The target is CopZ, a small bacterial copper chaperone that carries its metal on a pair of cysteines.

Target sequence: MKTSEIKIKGMSCNHCVASIQKALSALEGVKSVDVSLENEMATVEYDEAKTEESIFKNVIDDIGFEAV

The binder is an antibody Fv, numbered sequentially along each chain.

Starting design: VH: EVQLVESGPALVKPTQTLTLTCSFSGFSVTNSLTGDSWIRQPPGKALEWLALIEDIDGKDYITYSSSLKTRLTISKDTSKSQVVLTMTNMDPVDTATYYCARLERLILGGGTLLSLWGRGTLVTVSS VL: QPVLTQPPSASGTPGQRVTISCSGSSSNIGRRPVSWYQQVPGTAPKLLIYGKNKRASGVPDRFSGSKSATSASLAISGLQSEDEADYYCAAGDSRLPHEVVFGGGTKLTVL

The predicted pose of the binder on its target:
């Protein structure tokens, strides 16, 4: 199990948080997701044998935000 | 494959309320964060986004264009596989082709359904 | 005026490379991915580019997007007559949460 902290540009409301939370939580190998509007960050706990941080960044970009 | 078809009146008189229905067929998208949106395009002019309705974990999130929000209502009827847009107090400047579109904010497995559009329906506002 | 600014027209000859610009601000293009749509006259728009400049399914690789600071660009290489269409950029805006903002559109003529 690894943890990634991903900075997110363009996140400005609770709807944004809900979108990102759901999108990342649906990915195979993701155990938990915490999205902080205040810190502009997603914290993802995941099985590194099944997924990786680059997949999380791509999902965030695809749903209309910008992962840093 | 999801198909979207807009339906509603082709002609509306000024001050009347427009009701447009977007009907889905072949609905097989099960990924969360799908949304349904309305966009319009006056003849010869640019696209203008109107509204979004999106289901996240059983809760509907609704957003309207800031400039039109007092005139717009979007709702969905999942039993009929429909999304409905209502726009009050129609005026000749509202003459446009109205599109519904599916905005998928989540891509799993590499496919993209971020912008599936209906063919559009022309609504003319005239006395 | 649209929040995202595009030139109203562009042109090129078959085989050339054409670029279409989209100018925005730090609250939209500076913070959010840019999407591009093609609209052939008389038809509904079609998604070309999304996310981190990915091409939508079935879009030829001669279409590409790029983004820098508060500006984005759609490039079409090897221009073909069927590329004659209107092109729209779109983005979210952190000041207008969950709204989609379209550019004013660019009419591309293939000479």
């Amino acid at each position: 199990m690894k943890t990634s902290e991903i900075k997110i540009k363009g996140m400005s409301c609770n709807h944004c948080v809900a979108s990102i939370q759901k999108a990342l939580s649906a990915l195979e190998g993701v155990k938990s997701v915490d999205v902080s509007l205040e810190n502009e960050m997603a914290t993802v706990e995941y099985d590194e044998a099944k997924t990786e941080e680059s997949i999380f960044k791509n999902v965030i970009d695809d749903i209309g935000f910008e992962a840093v | 494959e999801v198909q979207l078809v807009e339906s509603g009146p082709a002609l509306v008189k000024p001050t009347q309320t427009l009701t447009l229905t977007c009907s889905f067929s072949g609905f097989s998208v099960t990924n969360s964060l799908t949304g349904d949106s309305w966009i319009r395009q006056p003849p010869g002019k640019a696209l203008e986004w109107l509204a979004l309705i999106e289901d996240i974990d059983g809760k509907d999130y609704i957003t309207y264009s800031s400039s039109l929000k007092t005139r717009l209502t979007i709702s969905k009827d999942t039993s009929k596989s429909q999304v409905v847009l209502t726009m009050t107090n129609m005026d000749p400047v509202d003459t446009a082709t109205y599109y519904c579109a599916r905005l998928e904010r989540l891509i799993l497995g590499g496919g993209t359904l971020l912008s599936l559009w209906g063919r559009g329906t022309l609504v003319t506002v005239s006395s | 005026q649209p929040v995202l600014t595009q030139p109203p027209s562009a042109s090129g000859t078959p085989g050339q490379r054409v670029t279409i610009s989209c100018s925005g601000s730090s609250s939209n293009i500076g913070r959010r991915p840019v999407s591009w749509y093609q609209q052939v006259p008389g038809t509904a728009p079609k998604l070309l580019i999304y996310g981190k400049n990915k091409r939508a399914s079935g879009v030829p690789d001669r279409f590409s997007g790029s983004k820098s600071a508060t500006s984005a660009s759609l490039a079409i290489s090897g221009l073909q007559s069927e590329d004659e269409a209107d092109y729209y950029c779109a983005a979210g805006d952190s000041r207008l949460p969950h709204e989609v903002v379209f550019g004013g559109g660019t009419k591309l003529t293939v000479l």

The site spans helical residues from Asn14 to Ala23 and from Ile55 to Ile63, with loop residues including Cys13, Leu27 and Gly64 to Glu66. All structures and outcomes here come from computation, and none from experiment. Each candidate is compared with the parent, the best design up to that point. The starting design cannot be placed reliably on CopZ, so its contacts are unknown.

## Candidate 1

Heavy-chain p.Tyr61Glu in CDR-H2 is paired with light-chain p.Tyr50Leu in the framework; neither tyrosine has a known target partner. Predicted affinity is lower, and both mutations are dropped. Each removes an aromatic ring, but the placement stays uncertain and neither can be singled out.

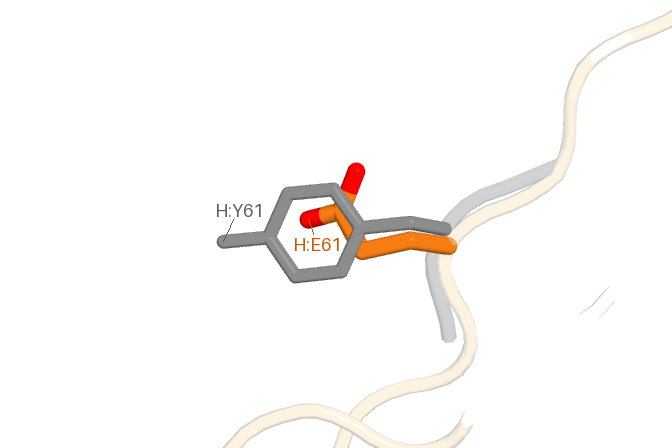
Heavy-chain p.Tyr61Glu, with no target residue close enough to draw; close-ups show old side chains in gray, new ones in orange and target residues in blue. In every panel, a dashed line is a polar contact in that particular model; the description keeps to bonds found in a majority of the models.

## Candidate 2

Heavy-chain p.Asp55Ser removes a negative charge from CDR-H2, where contacts are undefined. The calculation rates it about level with the parent, which stays. No dependable binding mode emerges, and the charge seems to matter little here.

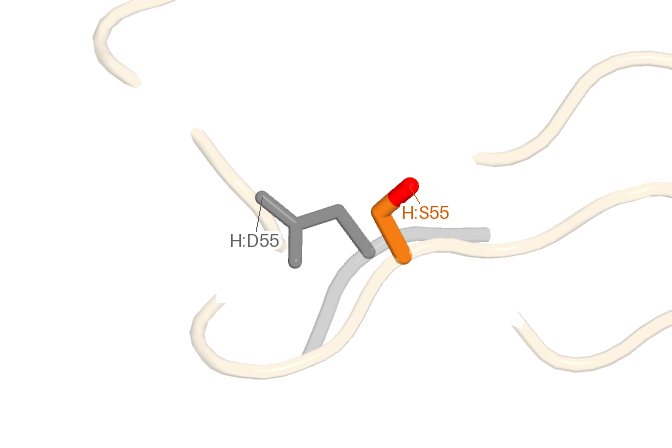
Heavy-chain p.Asp55Ser, with no target residue in range.

## Candidate 3

Heavy-chain p.Leu33Ile in CDR-H1 comes with light-chain p.Arg32Phe in CDR-L1, both at positions without established contacts. The pair is disfavored by the calculation and discarded. One mutation moves a side-chain branch and the other trades a charge for a ring, but no reliable structure shows which matters.

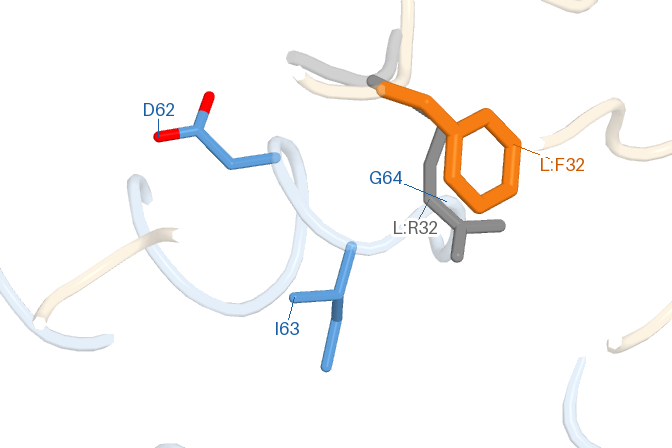
Light-chain p.Arg32Phe near target Asp62, Ile63 and Gly64, with the parent overlaid on the new pose.

## Candidate 4

This candidate combines heavy-chain p.Tyr61Ser with heavy-chain p.Leu106Glu in CDR-H3, replacing large residues whose partners are unknown with polar ones. Predicted affinity comes out lower, so the parent stands. Lost hydrophobic surface could be responsible, though the complex remains too uncertain to tell.

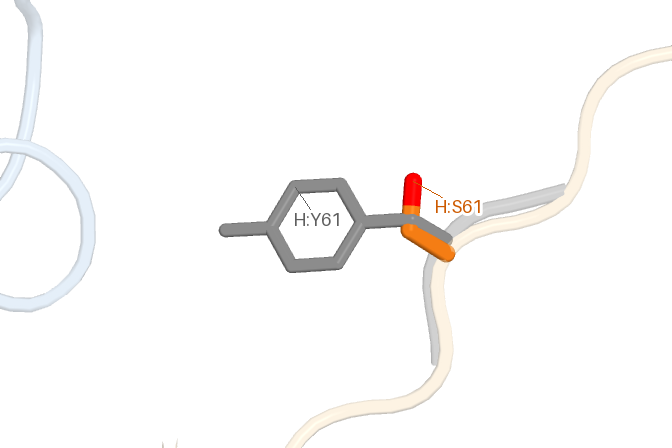
Heavy-chain p.Tyr61Ser, with the parent overlaid on the new pose and no target residue in range.

## Candidate 5

Light-chain p.Ser94Ala removes a hydroxyl from CDR-L3, at a position with no assignable contact. The calculation disfavors it, and serine stays. The binder still has no settled placement, leaving the result unexplained.

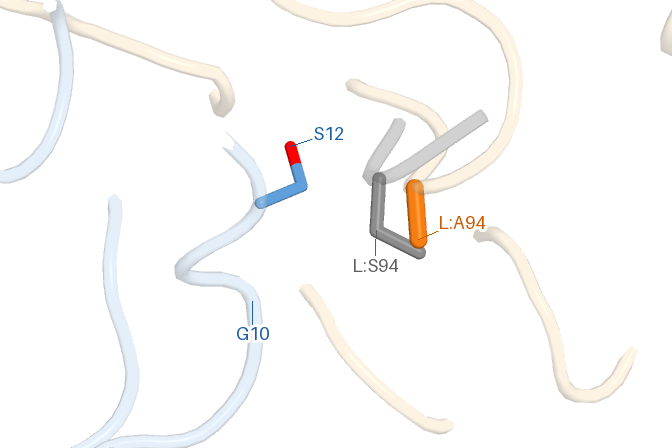
Light-chain p.Ser94Ala near target Gly10 and Ser12.

## Candidate 6

Heavy-chain p.Tyr61Ala is tested alone, with the tyrosine's partners still undefined. Predicted affinity is lower, and alanine is not kept. Although contacts remain unresolved, this isolated mutation suggests that the tyrosine contributes something, consistent with the glutamate and serine candidates.

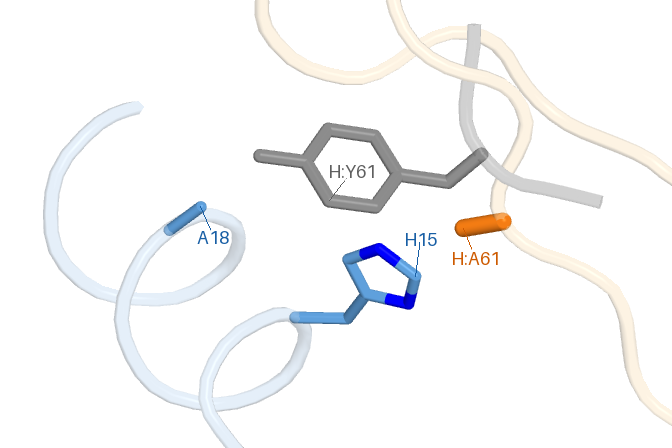
Heavy-chain p.Tyr61Ala near target His15 and Ala18.

## Candidate 7

Heavy-chain p.Leu114Phe in CDR-H3 and light-chain p.His98Phe in CDR-L3 replace residues with no established contacts. The calculation favors this candidate, which becomes the parent.

The Fv now takes a well-defined position on CopZ. Light-chain Phe98 lies against target His15, Cys16 and Phe65, while heavy-chain Phe114 makes no consistent target contact. A nonpolar ring plausibly suits that patch of rings and sulfur better than the more polar histidine. Phe114 could still help by shaping the antibody, so the credit cannot be divided.

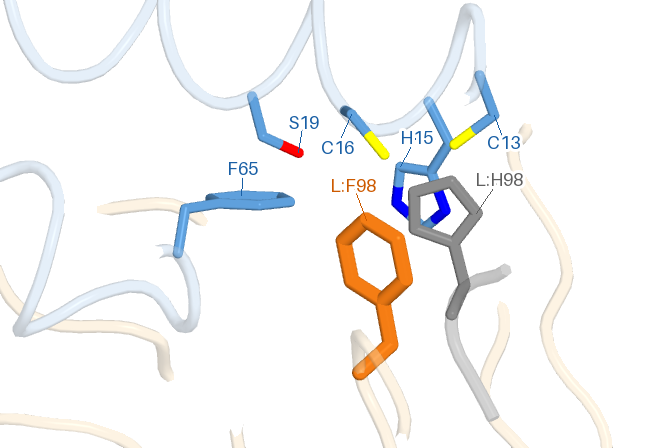
Light-chain p.His98Phe beside target Cys13, His15, Cys16, Ser19 and Phe65.

## Candidate 8

The mutations are heavy-chain p.Tyr61Lys and p.Leu108Ile. In the parent, Tyr61 rests on target Asn14, His15 and Ala18, and Leu108 grazes target Leu27, Ile55, Val59 and Asp62. Predicted affinity is far lower, and both are rejected.

The binding mode is no longer defined. Lysine probably cannot replace a broad ring against the helix, in keeping with the other Tyr61 replacements, although isoleucine's branching may also disturb CDR-H3.

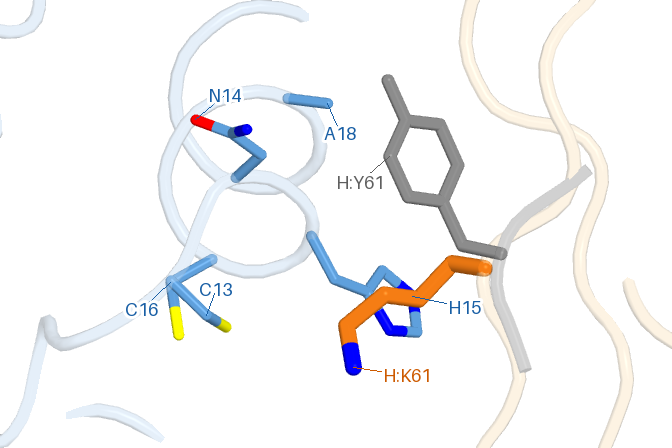
Heavy-chain p.Tyr61Lys, overlaid on the parent's pose, near target Cys13, Asn14, His15, Cys16 and Ala18.

## Candidate 9

Heavy-chain p.Gly109Asn alters a residue whose backbone hydrogen-bonds to target Asp62, and light-chain p.Phe98Glu replaces the ring on target His15, Cys16 and Phe65. The calculation strongly disfavors the pair, leaving the parent in place.

Again the Fv loses its clear placement. Glutamate would put a charge against a largely nonpolar patch, and asparagine may restrict a backbone shape that glycine permits. Either could explain the result.

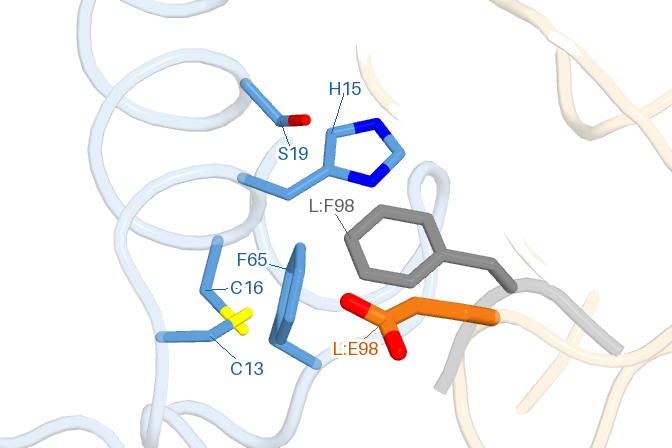
Light-chain p.Phe98Glu, overlaid on the parent's pose, near target Cys13, His15, Cys16, Ser19 and Phe65.

## Candidate 10

Light-chain p.Pro33Lys changes a CDR-L1 proline that has no lasting contact with CopZ. Predicted affinity is higher, and the lysine is carried forward.

Lys33 forms a salt bridge with target Asp62, and heavy-chain Leu33 gains packing against target Ile63. The gain belongs to this mutation alone, most likely because a long, positive side chain reaches a carboxylate that proline cannot.

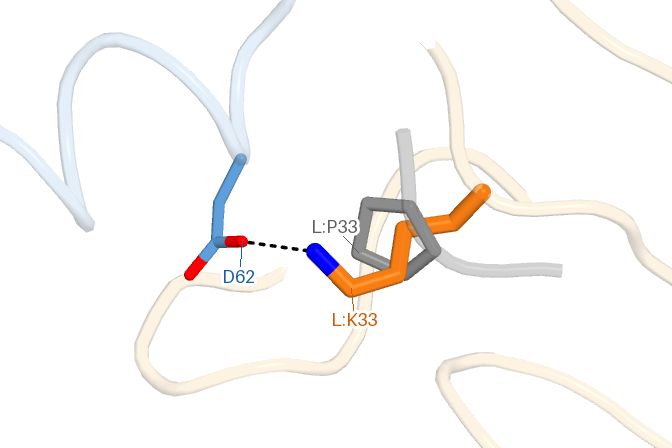
Light-chain p.Pro33Lys beside target Asp62.

## Candidate 11

Heavy-chain p.Leu103Met and p.Ile107Gly both fall in CDR-H3. Leu103 has no regular target contact, while Ile107 sits against target Val59. Favored by the calculation, this candidate takes over as the parent.

Met103 also lacks a steady partner, and Gly107 only brushes target Val59, Asp62 and Ile63. Their neighbors gain, however: heavy-chain Arg105 now packs against target Ile63, and heavy-chain Leu108 against Val59. Glycine may let the loop settle onto the helix, though methionine's part is not separated.

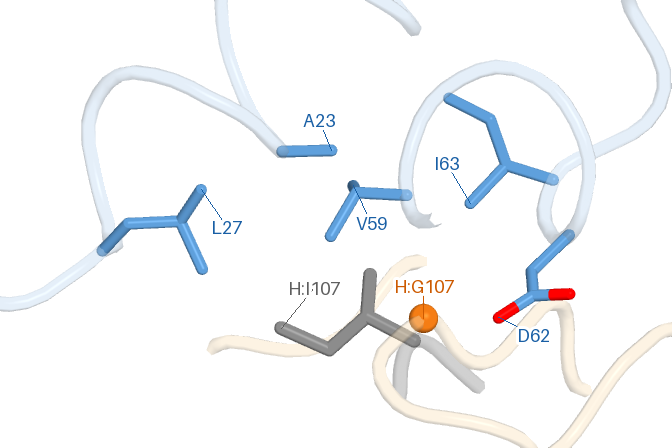
Heavy-chain p.Ile107Gly near target Ala23, Leu27, Val59, Asp62 and Ile63.

## Candidate 12

Heavy-chain p.Leu33Ala shortens a side chain that lies against target Ser19, Lys22 and Ile63, while heavy-chain p.Thr112Ser trims one that skims target Asp62. Predicted affinity is much lower, and neither is retained.

Ala33 just reaches Lys22, Ser112 has no steady contact, and the Fv shifts. Heavy-chain Arg105 loses its hydrogen bond and packing with Ile63, and heavy-chain Leu108 loses its packing on Val59. Leucine probably braces the binder across both helices, although the threonine mutation may contribute.

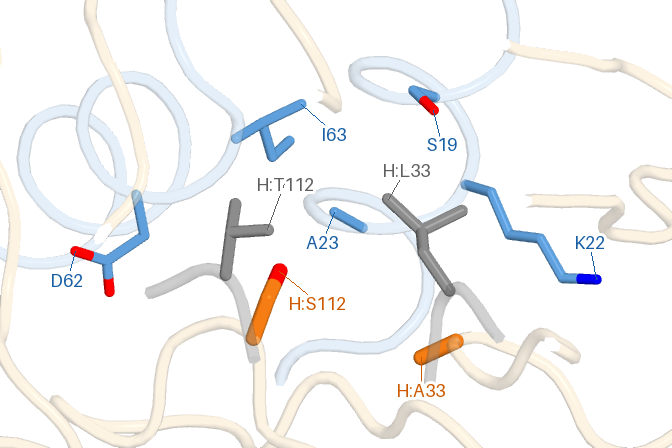
Heavy-chain p.Leu33Ala and p.Thr112Ser near target Ser19, Lys22, Ala23, Asp62 and Ile63.

## Candidate 13

Heavy-chain p.Ser32Thr in CDR-H1 accompanies heavy-chain p.Leu106Arg. Ser32 has no persistent target contact, and Leu106 lightly touches target Asp62 and Ile63. The pair gives higher predicted affinity, and both mutations join the parent.

Thr32 and Arg106 show the same contacts as the residues they replace, so contacts do not explain the gain. A positive charge near the acidic Asp62 might help, but no salt bridge appears.

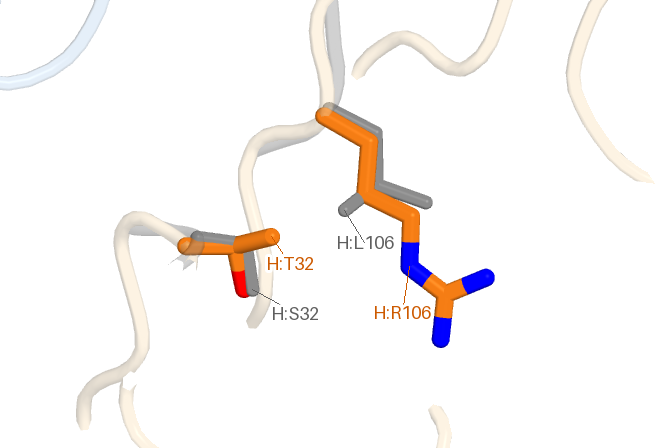
Heavy-chain p.Leu106Arg and p.Ser32Thr, with no target residue close enough to draw.

## Candidate 14

Heavy-chain p.Val29Leu enlarges a CDR-H1 residue without a steady partner, and heavy-chain p.Arg106Pro replaces the arginine at the edge of target Asp62 and Ile63. This combination is heavily disfavored by the calculation and set aside.

Pro106 presses on Asp62, Leu29 remains unengaged, and the binder moves. Light-chain Arg31 gains a salt bridge with target Glu40, and light-chain Arg32 gains packing on target Gly10 and Phe65. Meanwhile heavy-chain Leu33 leaves target Ser19 and Ile63, and heavy-chain Tyr61 leaves target Asn14. Proline may distort CDR-H3, or leucine may crowd CDR-H1; the new contacts apparently do not compensate.

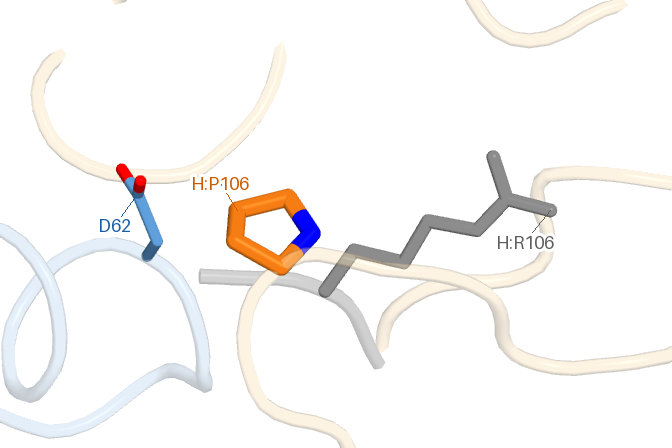
Heavy-chain p.Arg106Pro beside target Asp62.

## Candidate 15

Light-chain p.Arg32Lys is combined with light-chain p.Phe98Glu. Arg32 lies against target Gly64 and hydrogen-bonds to its backbone, while Phe98 covers target His15, Cys16 and Phe65. Predicted affinity is sharply lower, so the parent is kept.

No trustworthy placement remains. Both candidates carrying Glu98 behave this way, suggesting that the patch tolerates an acid poorly. Neither isolates it, and lysine may also fail to reproduce arginine's flat hydrogen-bonding group.

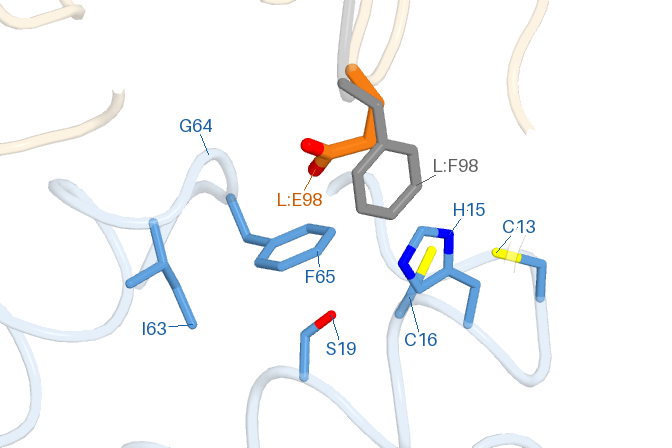
Light-chain p.Phe98Glu, overlaid on the parent's pose, near target Cys13, His15, Cys16, Ser19, Ile63, Gly64 and Phe65.

## Candidate 16

Heavy-chain p.Thr34Val in CDR-H1 and p.Leu113Phe in CDR-H3 change residues that do not consistently meet CopZ. Predicted affinity is essentially unchanged, and the parent stays. Neither new side chain engages the target, which may explain the tolerance. Heavy-chain Thr63 gains a hydrogen bond to target His15 without evident benefit.

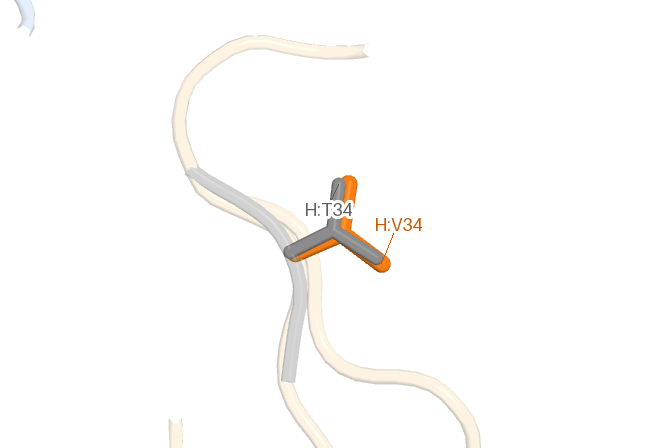
Heavy-chain p.Thr34Val, with no target residue in range.

## What the predictions favor

Candidate 13 is the best design, with a confidently modelled interface and far higher predicted affinity than the start. It carries heavy-chain p.Ser32Thr, p.Leu103Met, p.Leu106Arg, p.Ile107Gly and p.Leu114Phe, and light-chain p.Pro33Lys and p.His98Phe.

Final design: VH: EVQLVESGPALVKPTQTLTLTCSFSGFSVTNTLTGDSWIRQPPGKALEWLALIEDIDGKDYITYSSSLKTRLTISKDTSKSQVVLTMTNMDPVDTATYYCARMERRGLGGGTLFSLWGRGTLVTVSS VL: QPVLTQPPSASGTPGQRVTISCSGSSSNIGRRKVSWYQQVPGTAPKLLIYGKNKRASGVPDRFSGSKSATSASLAISGLQSEDEADYYCAAGDSRLPFEVVFGGGTKLTVL

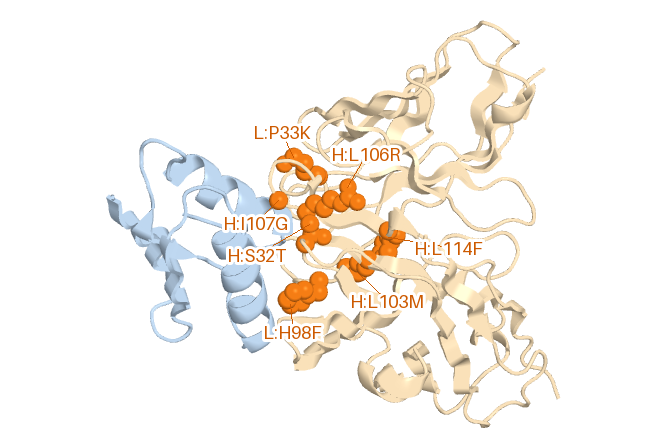
The final complex, with CopZ in pale blue, the Fv in pale orange and side chains that differ from the start as orange spheres.

Around the target's cysteines, the predictions favor aromatic side chains: light-chain Phe98 on His15, Cys16 and Phe65, and heavy-chain Tyr61 on Asn14, His15 and Ala18. Along the helices they favor aliphatic packing, with heavy-chain Leu33 spanning Ser19, Lys22 and Ile63, and heavy-chain Leu108 on Leu27 and Val59. Heavy-chain Ile56, never varied, adds packing on Ala18, Ser19 and Lys22.

Target Asp62 is a polar anchor, taking a salt bridge from light-chain Lys33 and backbone hydrogen bonds from heavy-chain Leu108 and Gly109. Heavy-chain Arg105 hydrogen-bonds to target Ser19 and the Ile63 backbone, and light-chain Arg32 to the Gly64 backbone. In contacts not tested by mutation, heavy-chain Glu54 hydrogen-bonds to target His15, heavy-chain Asp57 pairs with Lys22, and light-chain Arg31 pairs with Glu66.

The calculations argue against replacing heavy-chain Tyr61 with small or charged residues. On evidence from paired mutations, they also discourage an acid at light-chain 98, a shortened heavy-chain Leu33, proline at heavy-chain 106 and asparagine at heavy-chain 109. Overall, they favor a binder that covers both helices with nonpolar side chains, keeps glycines in CDR-H3 and offers Asp62 a positive charge.